Designing a minibinder against a NosL family protein

Target, a NosL family protein: MKNLNILLTTILLAACSQTETTSAPPPPQAITEQAKGYYCTMNLNEHYGGKAQIFVQSQPDKPYWFSTVNQAIGFTRHPGEPKDITAIYVTDMSKVTDWHNPNADSAWIDAKTAYYVIDSKFIGGMGTVDALPFSDIVKAQDFIHKNGGKMVKFDEVPDEFIYK

Starting binder: GNPEIDSIREQAKEAYYIMEEIEDDEVDSYLVELLEKLIKRLKELKDSLGDSVEDERLKLRIQFAIVDIRAIIDLLENR

Folding the sequences together gives this model.
Amino acid sequence: MKNLNILLTTILLAACSQTETTSAPPPPQAITEQAKGYYCTMNLNEHYGGKAQIFVQSQPDKPYWFSTVNQAIGFTRHPGEPKDITAIYVTDMSKVTDWHNPNADSAWIDAKTAYYVIDSKFIGGMGTVDALPFSDIVKAQDFIHKNGGKMVKFDEVPDEFIYK
Amino acid sequence: GNPEIDSIREQAKEAYYIMEEIEDDEVDSYLVELLEKLIKRLKELKDSLGDSVEDERLKLRIQFAIVDIRAIIDLLENR
């Protein structure tokens, strides 16, 4: 009986150590008044359009903020930018009710799961043409029907579109 | 970052706020001329950079600044 109890205790301690899940990606954060675009340095709350946030392992408590989705995609691809990325969140256009008020807390989606509309007539944040992320493929298709463009996945957004 | 890029970004931001507050053809023409000069300076800075990893990163920052400033010019010219 004591040997069985000792074995169970040892297994539970080892199992707890082995099942640590501190590697879970950080959750998306609300845009604050201090949130400034990584490239543009403007407050994100001062213009409309899609936004992004990127967490890196070296800075786990706050994201880098992006005033456009294209700038966030460029950040992830450029060899001179941080590569220890732990999470990428983009505005979910399927859930945005007012593009002039990006209540991103309720509209953030994992960037790699989204469907992206590119080459549409929609003008994004800062007045740029931007990649438009959708969680709902039917809403993305309806957007394309109304505004033009084509649907791609995260890794398929062309460099020439990102830097246009 | 780069102090000149930062200064150009501040000037572009100020032009954007003026555009939002004031709708006037003479002001718009002035802002377009200013913003075109800023793009010219950014292109000159970009052309002065080499091929190091740090210089390539600066080129990216410059390219996004040019895109952002051109978008403001387009807003001014099409309103």

All structures and binding outcomes described here were computed, not measured.

1. The starting binder, as the initial template, received E to Q at position 56 and F to M at position 64. The backbone of E56 had hydrogen-bonded to target H78, and F64 had nestled among target Y39, Q71, I162 and Y163. Predicted affinity fell sharply, and no reliable complex emerged. Flexible methionine may have filled the ring's site poorly, though the edits were not separated.

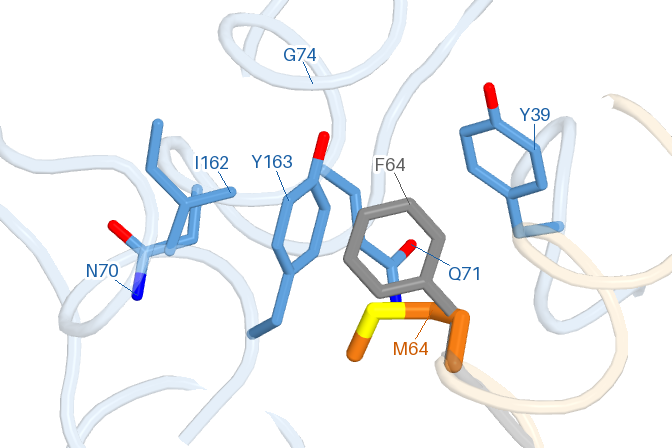
F to M at position 64, overlaid on the template's pose, with the old side chain gray, the new one orange and target residues, including Y39, Q71 and Y163, blue. Throughout, dashed lines are the polar contacts of just the one model drawn; the description keeps to bonds found in a majority of the models.

2. This mutant combined R to E at position 57 with D to F at position 68. R57 had touched target Y38 and G80 and formed a salt bridge with E81; D68 had hydrogen-bonded to target Q71. It was predicted to bind far worse. Its placement was uncertain, but repulsion between the new glutamate and target E81 plausibly contributed.

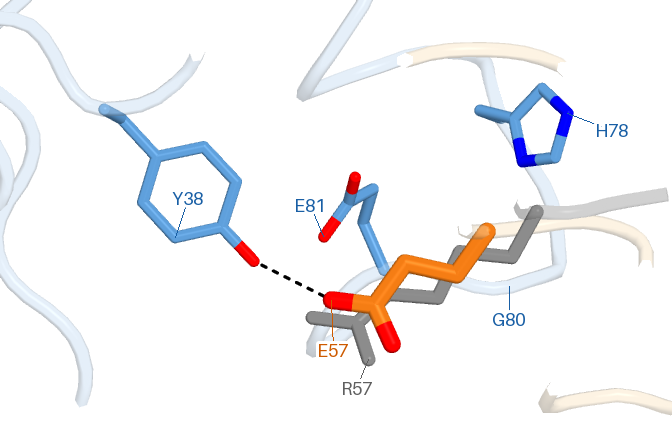
R to E at position 57, beside target Y38, H78, G80 and E81.

3. The edits were R to W at position 9 and Q to L at position 63, whose original residues had hydrogen-bonded to the target backbone at Y39 and Y163, respectively. Predicted affinity rose, and the mutant became the template. W9 lay against target Y39, C40 and M42, while L63 still touched target Y163. Added nonpolar contact probably outweighed the lost hydrogen bonds, though neither edit could be credited alone.

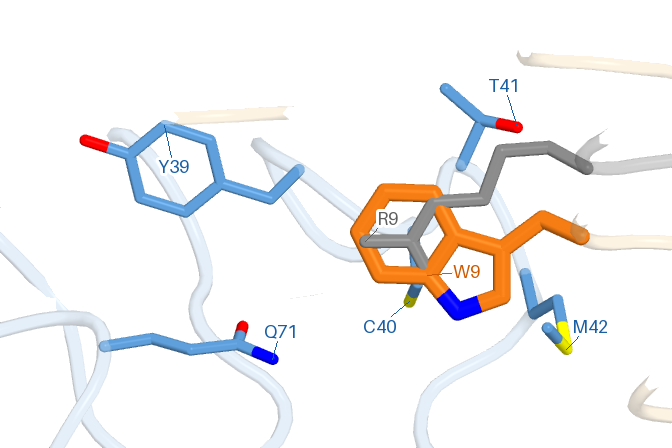
R to W at position 9, near target Y39, C40 and M42.

4. Y to R at position 17 accompanied L to W at position 60 and L to D at position 75. On the target, binder Y17 had hydrogen-bonded to E46, L60 had touched Y39, H78, E81 and Y163, and L75 had met G127. Predicted affinity fell steeply. The binder shifted, W60 met target H78, P79 and Y163, and R17 and D75 found no lasting partners. Tryptophan's bulk or the charge replacing L75 may have unsettled the fit.

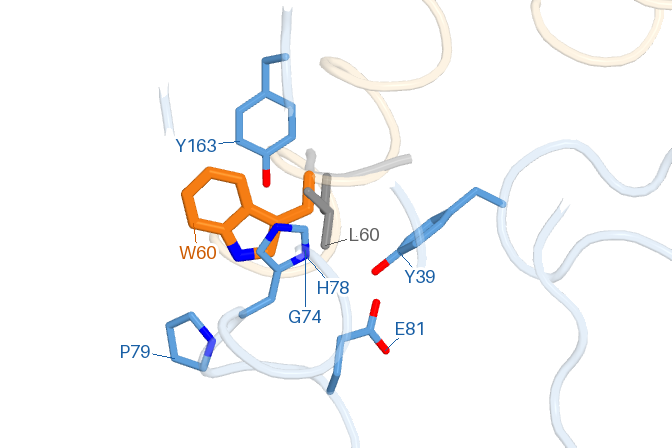
L to W at position 60, near target H78, P79 and Y163.

5. K to F at position 13 was paired with L to R at position 60. K13 had touched target M42 and formed a salt bridge with E46; L60 had rested between target Y39, H78, E81 and Y163. The mutant was predicted to bind better and became the template. F13 reached target M42, H47 and M126, while R60 touched target H78 and formed a salt bridge with E81. An aromatic ring suits methionine neighbours, and either that packing or the new charge pair could have helped.

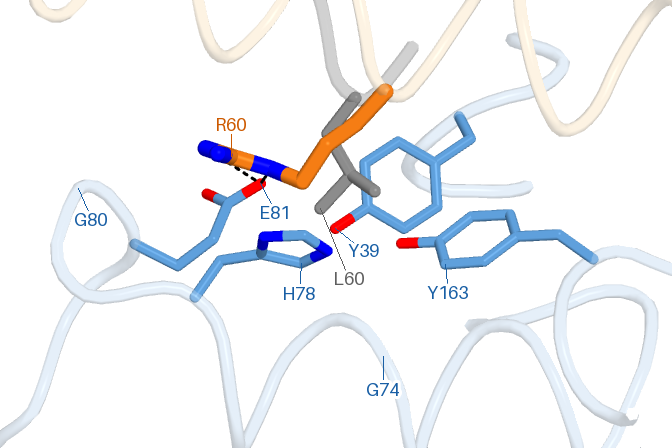
L to R at position 60, near target Y39, H78 and E81.

6. K to E at position 46 and D to E at position 74 altered binder residues that had no persistent target contact. Predicted affinity was essentially unchanged, and the template was kept. Neither glutamate engaged the target, which likely explained the indifference.

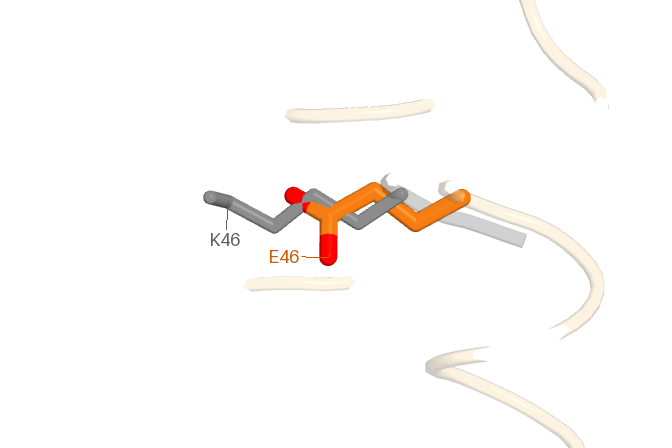
K to E at binder position 46, with no target residue near enough to draw.

7. R to M at position 60 came with R to V at position 61. R60 had contacted target H78 and E81, and R61 had leaned on target Y39 and hydrogen-bonded to its backbone. Predicted affinity held about level, so the template stayed. M60 touched target Y39, G74, H78 and Y163, and V61 remained against Y39. Nonpolar packing apparently offset the lost salt bridge and hydrogen bond.

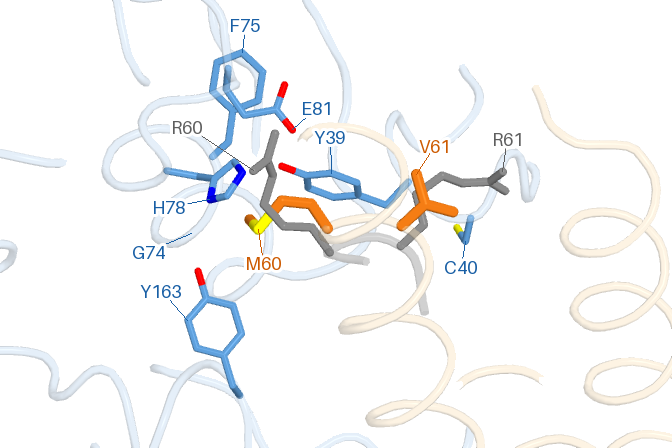
R to M at position 60 and R to V at position 61, near target Y39, H78 and E81.

8. This mutant carried R to H at position 57 and F to N at position 64. R57 had engaged target E81 and the G80 backbone; F64 had contacted target Y39, N70, Q71, I162 and Y163. It was predicted to bind much worse. H57 touched only target Y38, and N64 only target Y39. Losing the salt bridge, the ring's broad packing or both probably caused the decline.

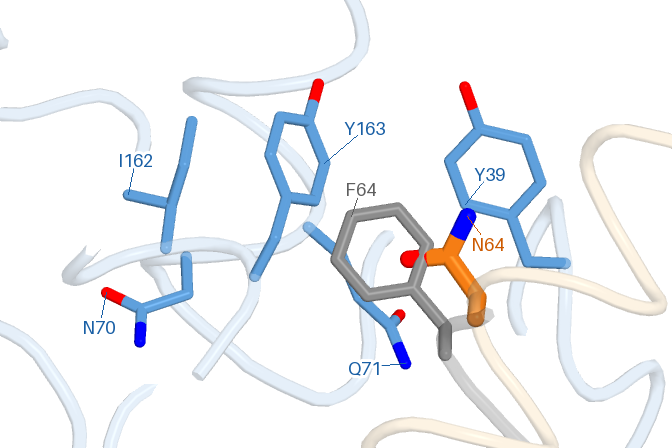
F to N at position 64, among target Y39, N70, Q71, I162 and Y163.

9. R to H at position 61 was combined with R to P at position 70. R61 had hydrogen-bonded to the backbone of target Y39, whereas R70 had merely grazed target K164. Predicted affinity fell a long way, with no dependable binding geometry. Since position 61 had accepted valine, the likelier cause was proline, which lacks a backbone amide hydrogen, disrupting the binder's third helix.

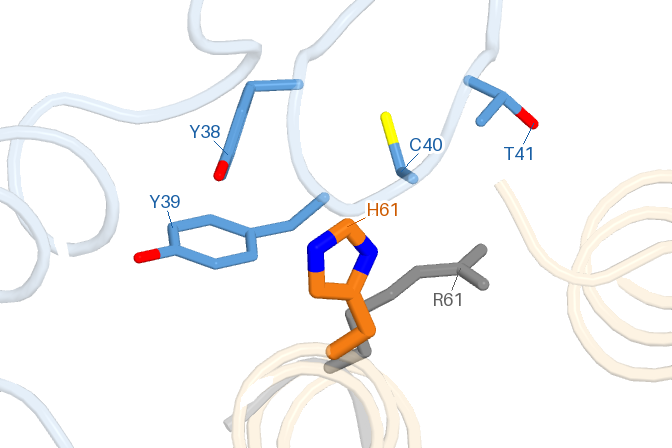
R to H at position 61, beside target Y38, Y39, C40 and T41.

10. The edits were Y to L at position 17 and V to G at position 67. Y17 had hydrogen-bonded to the backbone of target E46, and V67 had rested on target Y163 and K164. A large fall in predicted affinity followed. L17 made no lasting contact, and G67 only brushed target K164. Glycine may have both removed packing and loosened the helix, although its effect was not isolated.

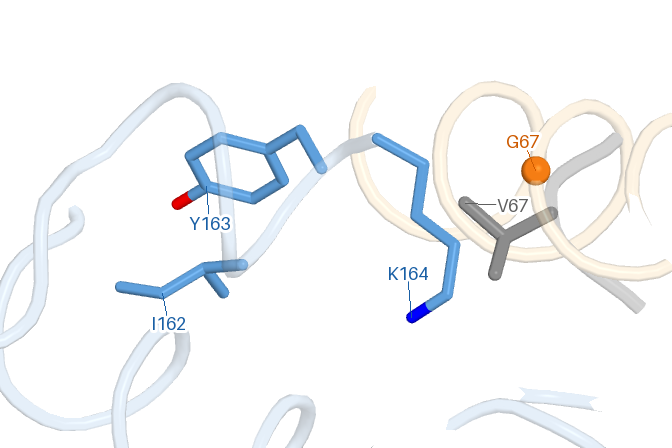
V to G at position 67, near target I162, Y163 and K164.

11. W to F at position 9 joined Y to W at position 17 and R to V at position 60. W9 had touched target Y39 and C40, Y17 the target E46 backbone, and R60 target H78 and E81. The mutant was predicted to bind about as well as the template, which was retained. F9 preserved the tryptophan's contacts, V60 met target Y39 and H78, and W17 had no regular partner. The polar links from positions 17 and 60 thus seemed dispensable.

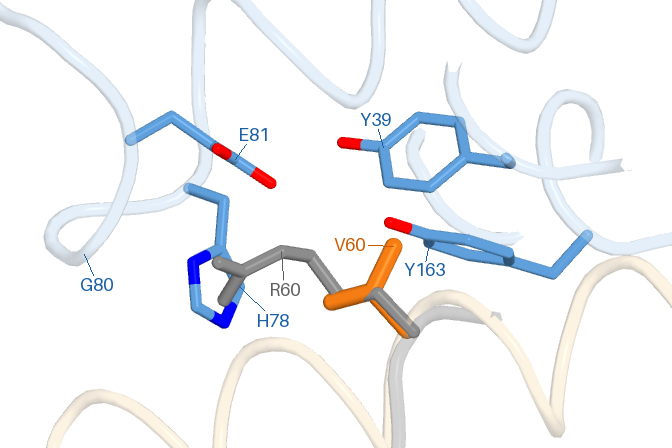
R to V at position 60, near target Y39, H78 and E81.

12. F to L at position 13 accompanied R to E at position 57. F13 had lain against target M42, H47 and M126, and R57 had engaged target G80 and E81. Predicted affinity fell heavily, and the binder could not be placed reliably. As in mutant 2, an acid near target E81 was a plausible cause, though losing the ring may also have mattered.

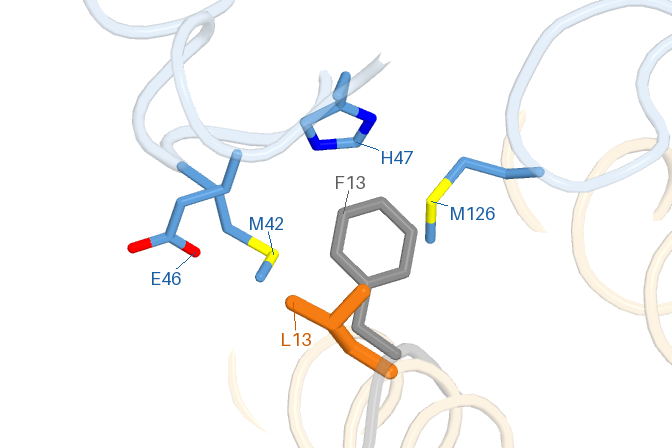
F to L at position 13, overlaid on the template's pose, with target M42, E46, H47 and M126.

13. V to L at position 53 and D to S at position 68 changed residues that had only skimmed target G80 and T128, respectively. The mutant was predicted to bind worse. Both replacements kept those marginal contacts, which left the result unexplained.

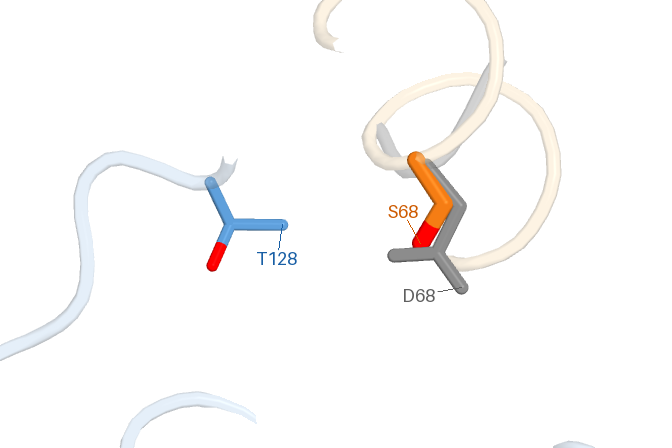
D to S at position 68, beside target T128.

14. R to M at position 60 was paired with F to I at position 64. R60 had met target H78 and E81, while F64 had spanned target Y39, N70, Q71, I162 and Y163. Predicted affinity fell far below the template's. I64 retained only target Y39 and Q71. M60 made the same contacts as in the neutral mutant 7, suggesting that the cost came from isoleucine's inability to match the ring's reach.

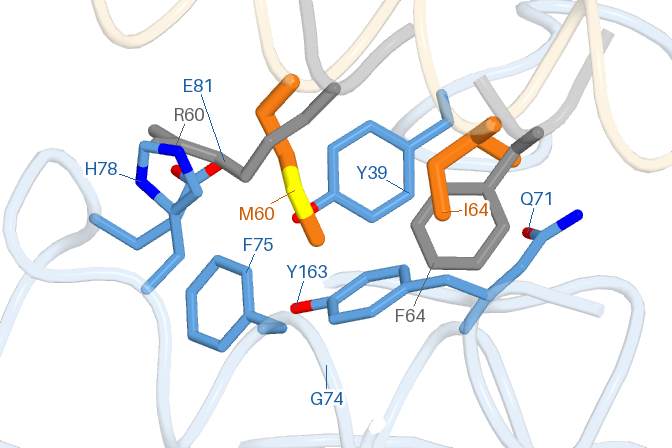
R to M at position 60 and F to I at position 64, near target Y39, Q71, H78 and Y163.

15. This mutant combined G to Q at position 1, E to G at position 23 and D to P at position 25. None of the old residues had consistently touched the target. Predicted affinity rose, and the edits were kept. Q1 just brushed target T41, while G23 and P25 stayed out of contact, so the interface offered little explanation. The loop glycine and nearby proline may have favored the turn into the binder's second helix.

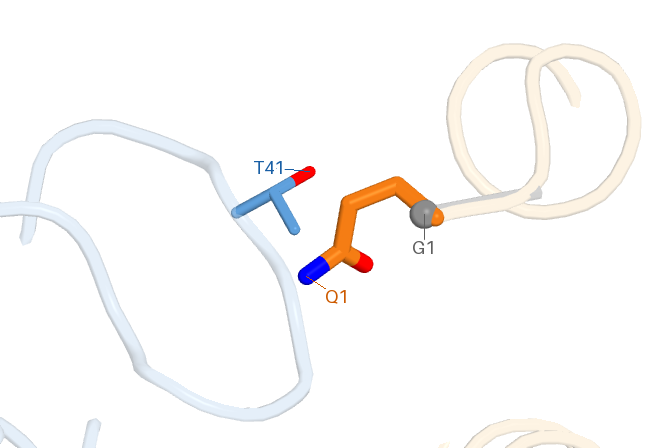
G to Q at position 1, beside target T41.

Mutant 15, which also carried the edits of mutants 3 and 5, was the best design overall. It was predicted to bind far better than the starting binder, with a confidently modelled interface.

Final binder: QNPEIDSIWEQAFEAYYIMEEIGDPEVDSYLVELLEKLIKRLKELKDSLGDSVEDERLKRRILFAIVDIRAIIDLLENR

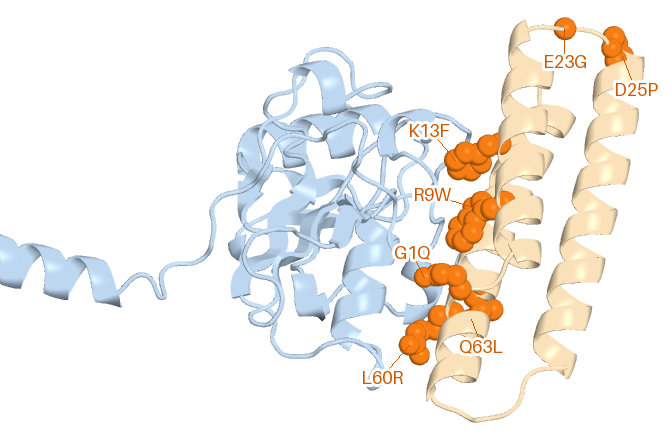
The final complex, with the target pale blue, the binder pale orange and side chains that differ from the start as orange spheres.

The predictions favored an interface carried by the binder's first and third helices. On the first, they favored aromatic side chains: W or F at position 9 against target Y39 and C40, and F13 against target M42, H47 and M126. On the third, they favored F64 among target Y39, N70, Q71 and Y163, with nonpolar V67 against target Y163 and K164 and L75 near target G127. Arginine appeared preferable at position 57, although its partner varied, being target E81 earlier and target Y38 in the final model. Position 60 accepted arginine, methionine or valine, and position 61 tolerated valine.

The edits to avoid, each inferred from mutants with several changes, were replacing F64 with a smaller nonaromatic residue, putting glutamate or histidine at position 57, and introducing glycine or proline into the third helix. Replacing D68, or combining tryptophan at position 60 with charges at positions 17 and 75, also went with weaker predicted binding.